# Side-chain changes in a nanobody designed against molybdopterin synthase sulfur carrier subunit

Target, molybdopterin synthase sulfur carrier subunit from Fungi incertae sedis: MPHFTVLYFASAKDASKTDSDKFEWVEGITSQDLSQLLLDRHPALATVLKTSMFAVNMEYMDQDQAWTVQPGDEIAIIPPVSGG

Starting nanobody (the binder), numbered sequentially: QVQLQESGGGLVQAGGSLRLSCAASGNISRIYFMGWYRQAPGKERELVAGILRSGRINYADSVKGRFTISRDNAKNTVYLQMNSLKPEDTAVYYCAVVILQPTPDDEPATYWGQGTQVTVSS

Predicted starting complex, target first:
């Protein structure tokens, strides 16, 4: 099975207690499915994910728009910060 | 560990129907995906249909409208109802179960059934 990787930054790293997770990719995973997978893996992410952005392969994604996870994607969880 | 028990394949004429089943047992609390893949001679294994833990379903374009996947949560069993079968549906069909990573030492993340031959004659 192909894989995709999730990278945790700032408070997402603190909540998950890890820098990253590796998931087996199955065809048809959307950004909404991804959010549920992350919560199933790390329940402590619940609050952080509500205000975090996704960046897919270094490109920010709109939280309000569904997108599909591709095999080999690197997906960063980026909580809001002042001055970046 | 997860154990899979498949059933339901066989030989059928074009236009006919078959129903496949796959029952999962063991450490099923970590399952995030259950589904069916198929592999025809000389081709790569491809997704046919799958169900995520959330209940979301995905179908290959080639089977939409003809195949229906369903899940019985009480039995941890998925079914693939295959209607309007065509000769090009001929393949070995594999049940697949994917569990959330990281896995315990030496436990694979994906479990495959032994495969069930489906042959559709013209």

All structures and binding changes described here were computed predictions, not measurements.

## The three CDR loops

Step 1 concerned serine in place of both Tyr32 in CDR1 and Pro102 in CDR3. The pair was predicted to hurt binding. Tyr32 had hydrogen-bonded to the backbone of target Glu24 and packed against target Leu37, while Pro102 had no stable contact. The variant could not be placed reliably. Serine was probably too short to replace tyrosine, although losing proline's rigidity may also have mattered.

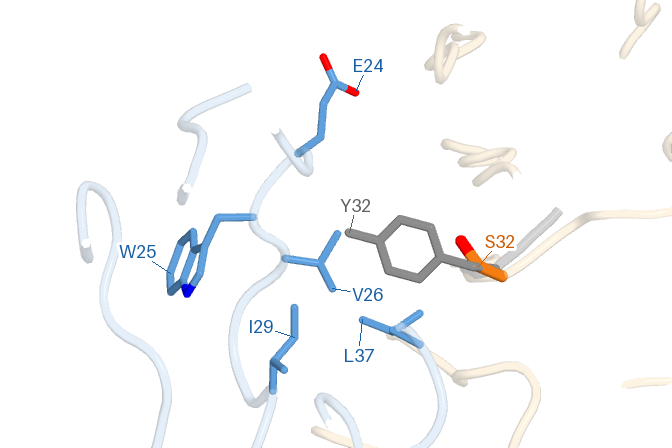
Serine in place of Tyr32, overlaid on the earlier pose near target Glu24 and Leu37, with the old side chain gray, the new one orange and target residues blue. In every panel, a dashed line is a polar contact in that particular model; the description keeps to bonds found in a majority of the models.

In step 2, the variant with leucine in place of Asn58 in CDR2, set against the running best, was a weaker predicted binder. Asn58 had hydrogen-bonded to the backbone of target Glu27. Leucine's side chain cannot form that bond, which may explain why no dependable pose emerged.

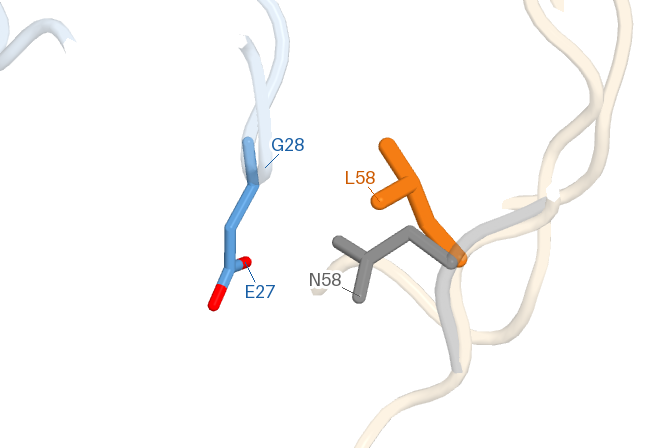
Leucine in place of Asn58, overlaid on the earlier pose near target Glu27 and Gly28.

With threonine in place of Ile28 in CDR1 and serine in place of Gln101 in CDR3, predicted engagement with the target intensified in step 3, and both changes were carried forward. Position 28 made no lasting contact in either form. The backbone hydrogen bond from Gln101 to target Arg41 gave way to a glancing contact, and Ala109 left target Glu24. However, Pro104 now met target Thr18, and Pro108 lay against target Lys22 and Phe23. CDR3 may have settled better along that strand, though neither change could be credited alone.

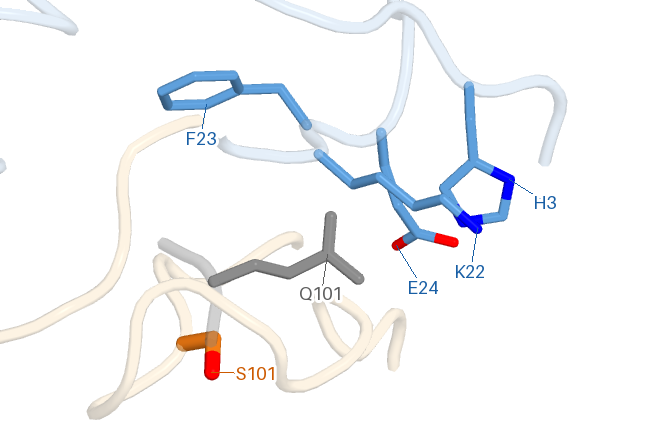
Serine in place of Gln101, with target His3, Lys22, Phe23 and Glu24.

For step 4, tyrosine in place of Phe33 in CDR1 with isoleucine in place of Leu52 in CDR2, the prediction was strongly unfavorable. Phe33 had rested on target Val26, and Leu52 on target Asp33. The variant's position was uncertain. Either the added hydroxyl or isoleucine's branch near the backbone could have spoiled a close fit.

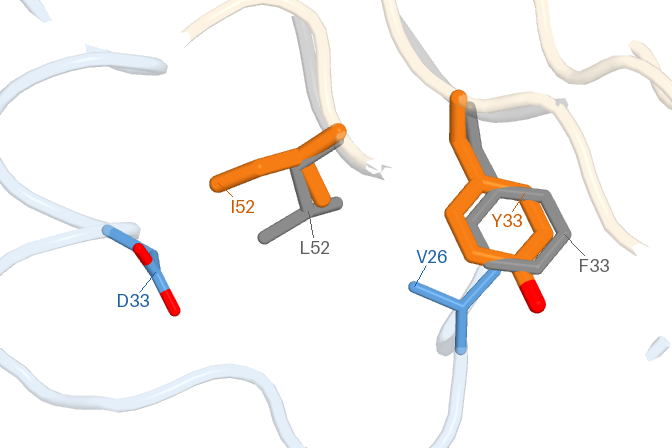
Isoleucine in place of Leu52 and tyrosine in place of Phe33, overlaid on the earlier pose near target Val26 and Asp33.

Step 5 concerned asparagine in place of Val98 and arginine in place of Pro104, both in CDR3. Together they hurt predicted binding. Position 98 moved from target Glu24 to Val26. Position 104 traded packing on target Thr18 and Arg41 for a salt bridge to target Asp21 and a hydrogen bond to the backbone of target Ser20.

The whole binder shifted: Tyr32 bonded to target Asp40 instead of the Glu24 backbone, Leu52 left target Asp33, and framework Tyr37 left target Met1. Arg56 and Leu100 picked up target Thr30 and Ile29, respectively, but the new contacts apparently did not make up for the old.

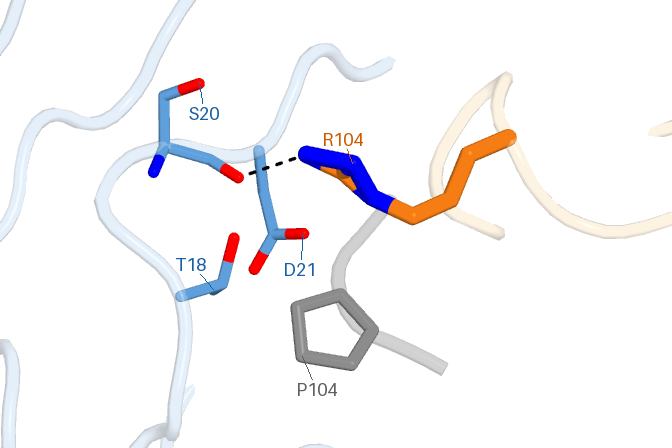
Arginine in place of Pro104, with the old binder overlaid on the new pose near target Thr18, Ser20 and Asp21.

In step 6, the variant with arginine in place of Met34 in CDR1 and phenylalanine in place of Leu52 was a stronger predicted binder and became the running best. Neither residue at position 34 held a target contact. Phe52 kept leucine's contact with target Asp33 and also reached target Ile29, although Tyr37 lost target Met1 and Pro104 lost target Thr18. The broader ring plausibly covered more nonpolar surface, but its contribution was not separated from that of Arg34.

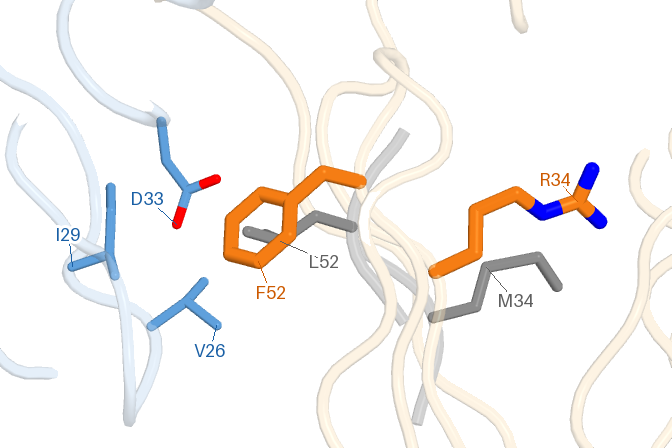
Phenylalanine in place of Leu52 and arginine in place of Met34, with target Val26, Ile29 and Asp33.

With isoleucine in place of Phe33 and asparagine in place of Thr110 in CDR3, modelled engagement faded sharply in step 7. Phe33 had packed against target Val26, and Thr110 had hydrogen-bonded to target Glu24. No convincing pose remained. As in step 4, a preference for phenylalanine's flat, nonpolar ring was possible, but a second change clouded the inference.

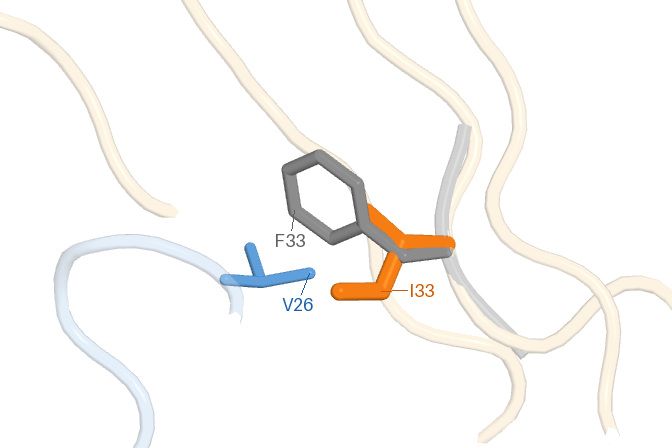
Isoleucine in place of Phe33, overlaid on the earlier pose near target Val26.

## The edge of CDR2 and the body of CDR3

For step 8, serine in place of Arg56 in CDR2 with glutamate in place of Asp106 in CDR3, the prediction was unfavorable. Arg56 had packed against and formed a salt bridge with Asp33 in the target's helix, while hydrogen-bonding to the backbone of target Gly28. Ser56 offered only a hydrogen bond to Asp33, and position 106 had no regular partner before or after. Ser54 also bonded to target Asp33 and Phe52 reached target Gly28, but these neutral contacts seemed a poor substitute for arginine's charge and reach.

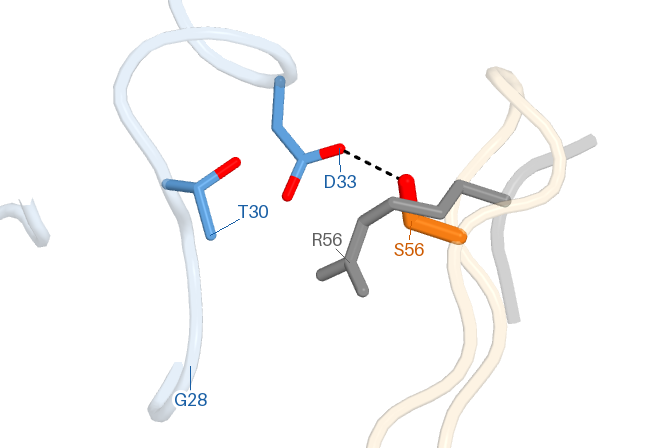
Serine in place of Arg56, with target Gly28, Thr30 and Asp33.

Step 9 concerned leucine in place of Ile99 in CDR3. It helped predicted binding and was carried forward. Neither residue touched the target consistently, so the contacts did not explain the gain. An effect on the loop's shape was conceivable.

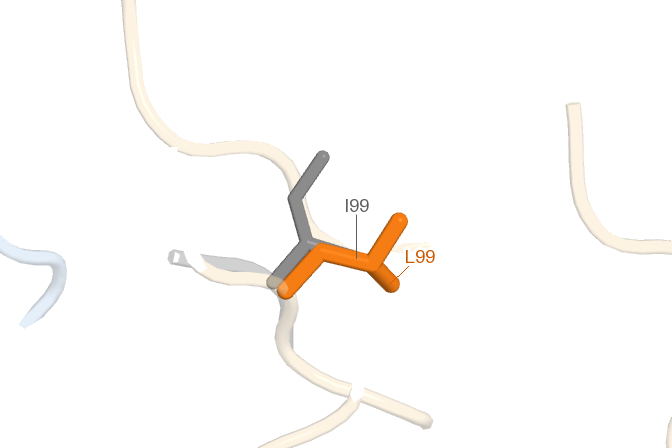
Leucine in place of Ile99, with no target residue close enough to be drawn.

## CDR1, CDR2 and the base of CDR3

In step 10, the variant with histidine in place of Tyr32 and methionine in place of Arg56, set against the running best, was a far weaker predicted binder. Tyr32 had joined its backbone hydrogen bond at target Glu24 to packing on target Val26 and Leu37, and Arg56 had linked target Gly28 and Asp33. The variant had no reliable pose. Histidine's shorter reach and methionine's lack of charge could each have contributed.

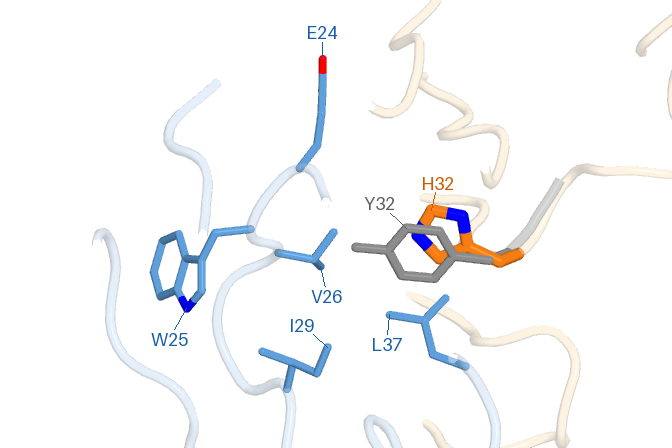
Histidine in place of Tyr32, overlaid on the earlier pose near target Glu24, Val26 and Leu37.

With threonine in place of Arg56 and arginine in place of Thr110, predicted engagement fell steeply in step 11. Thr56 packed against and hydrogen-bonded to target Asp33, but lacked the salt bridge and the bond to target Gly28. Arg110 stayed on target Met1, exchanged a hydrogen bond with target Glu24 for a salt bridge, and bonded to the backbone of target Trp25.

Phe52 gained target Gly28 and Ser54 gained target Asp33 and Gln36, yet Leu100 left target Arg41 and Pro108 left target His3 and Glu24. The new salt bridge apparently could not offset the loss of Arg56 and the looser CDR3 packing.

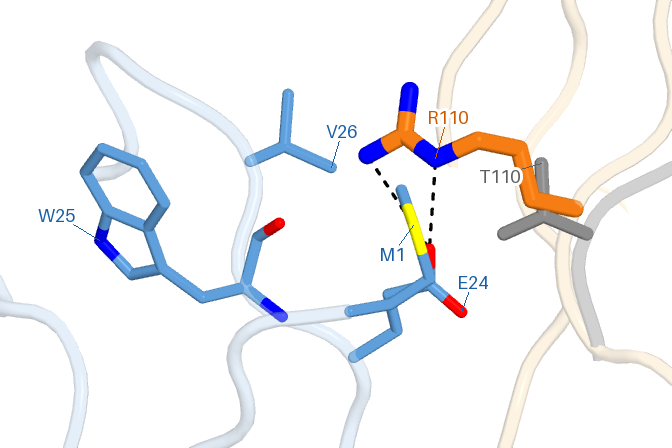
Arginine in place of Thr110, with target Met1, Glu24, Trp25 and Val26.

For step 12, asparagine in place of Tyr32, the prediction was unfavorable. Asn32 still met target Leu37 but lost target Val26 and the bond to the Glu24 backbone. Arg53 also lost its salt bridge to target Asp40, and Leu100 its contact with target Arg41. This single change suggested that tyrosine's length and ring helped seat the binder across both strand and helix.

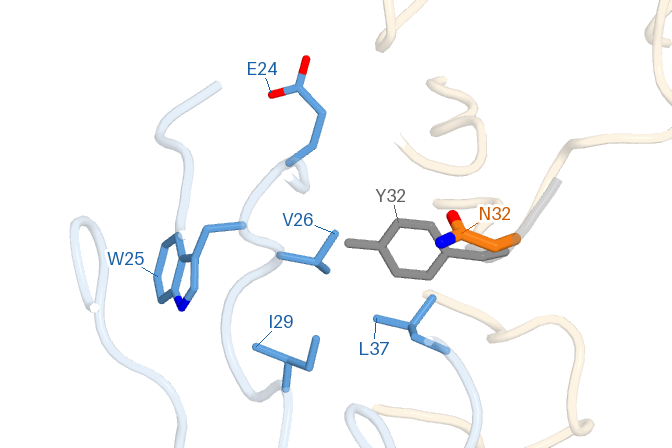
Asparagine in place of Tyr32, with target Glu24, Val26 and Leu37.

## Residues facing the target's helix and its neighboring loop and strand

Step 13 concerned phenylalanine in place of Arg53 and glycine in place of Arg56, both in CDR2. The pair hurt predicted binding severely. These arginines had formed salt bridges with target Asp40 and Asp33, respectively. Removing both probably left the acidic face of the helix without partners, and the variant could not be positioned with confidence.

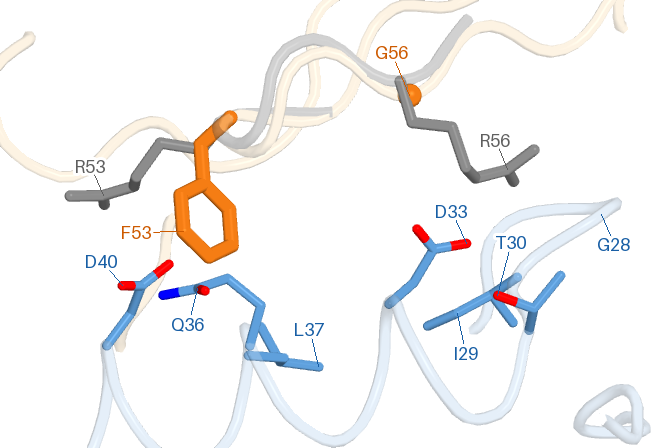
Glycine in place of Arg56 and phenylalanine in place of Arg53, overlaid on the earlier pose near target Gly28, Asp33 and Asp40.

In step 14, the variant with histidine in place of Tyr32 and lysine in place of Arg56 was a much weaker predicted binder than the running best. No trustworthy pose was found. Lysine kept the charge but lacked the broad guanidinium group suited to bonding both target Gly28 and Asp33. Histidine may equally have missed the target Glu24 backbone, so lysine could not be judged alone.

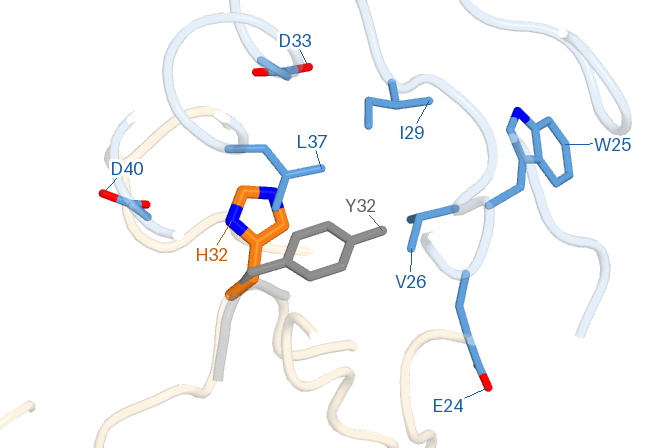
Histidine in place of Tyr32, overlaid on the earlier pose near target Glu24, Val26 and Leu37.

With serine in place of Phe52 and threonine in place of Pro102, computed engagement faded greatly in step 15. Phe52 had covered target Val26, Ile29 and Asp33, whereas Pro102 had only grazed target Arg41. The binding arrangement became uncertain. A small polar residue probably left that patch uncovered, though a more flexible CDR3 could have contributed.

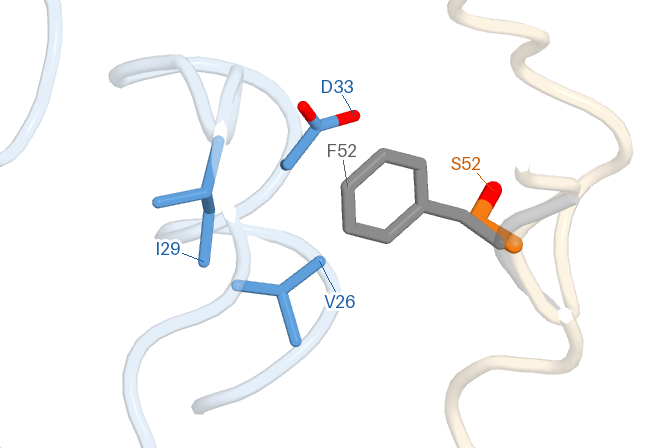
Serine in place of Phe52, overlaid on the earlier pose near target Val26, Ile29 and Asp33.

For step 16, glutamate in place of Arg56, the prediction was strongly unfavorable. Glutamate could not donate arginine's hydrogen bond to the backbone of target Gly28, and would be expected to repel target Asp33. This change alone was enough to leave the pose unresolved.

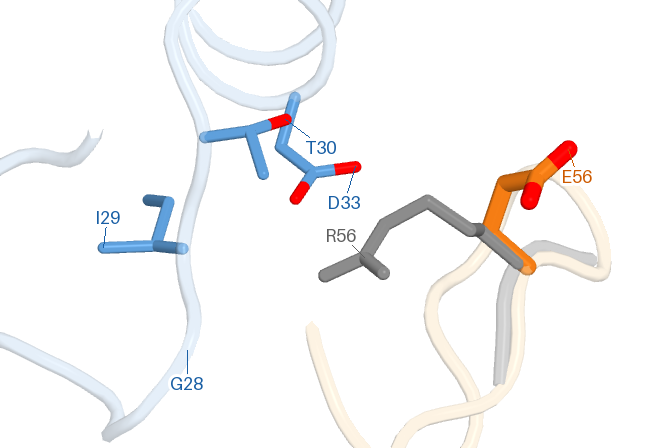
Glutamate in place of Arg56, overlaid on the earlier pose near target Gly28 and Asp33.

Step 17 concerned valine in place of Phe52 and glutamine in place of Glu107 in CDR3. Together they greatly hurt predicted binding. Phe52 had spanned target Val26, Ile29 and Asp33, and Glu107 had packed against target Lys22 and formed a salt bridge with it. No dependable pose emerged. Valine was probably too small and glutamine lacked the charge, but their effects were not separated.

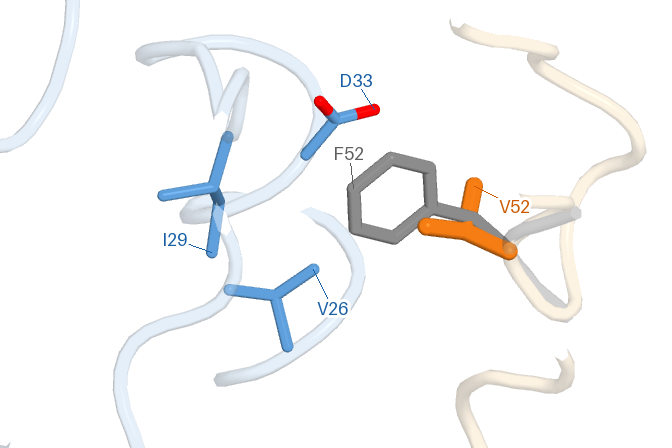
Valine in place of Phe52, overlaid on the earlier pose near target Val26, Ile29 and Asp33.

## The interface as a whole

The best design overall came from step 9 and carried Thr28, Arg34, Phe52, Leu99 and Ser101. It was predicted to bind far better than the start, with moderate confidence in its interface.

Final nanobody: QVQLQESGGGLVQAGGSLRLSCAASGNTSRIYFRGWYRQAPGKERELVAGIFRSGRINYADSVKGRFTISRDNAKNTVYLQMNSLKPEDTAVYYCAVVLLSPTPDDEPATYWGQGTQVTVSS

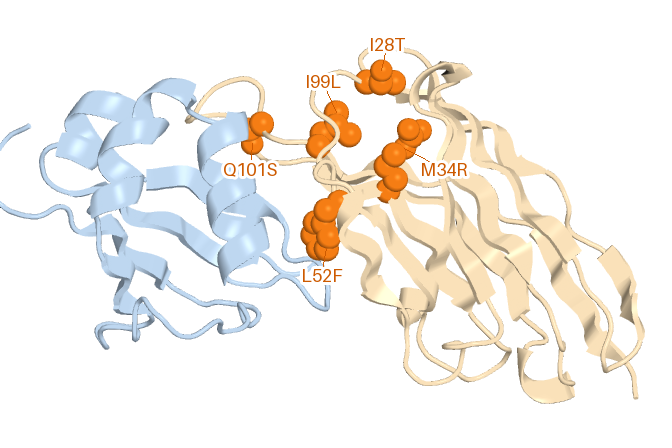
The final complex, with the target pale blue, the binder pale orange and side chains that differ from the start as orange spheres.

The predictions favored aromatic cover for the target's Val26, Ile29 and Leu37, supplied by binder Tyr32, Phe33 and Phe52. They also favored hydrogen bonds to the target's backbone, from Tyr32 to Glu24, Asn58 to Glu27 and Arg56 to Gly28. Positive side chains suited the acidic helix, with Arg56 facing target Asp33 and Arg53 facing target Asp40. Single changes supported Tyr32, Arg56 and Asn58 directly, while the case for Phe33, Phe52 and Arg53 rested on paired changes.

In the favored CDR3, nonpolar Val98, Leu100 and Pro108 lay along the target strand from Lys22 to Glu24, with Leu100 also reaching the helix. Glu107 paired with target Lys22, Thr110 bonded to target Glu24, and leucine was preferred to isoleucine at position 99 without direct contact.

The predictions argued against smaller residues at binder position 32, small or β-branched residues at 52, a nonpolar residue at 58, and any tested replacement of Arg56, an acidic one included. Variants that gained a salt bridge while losing established contacts were also disfavored.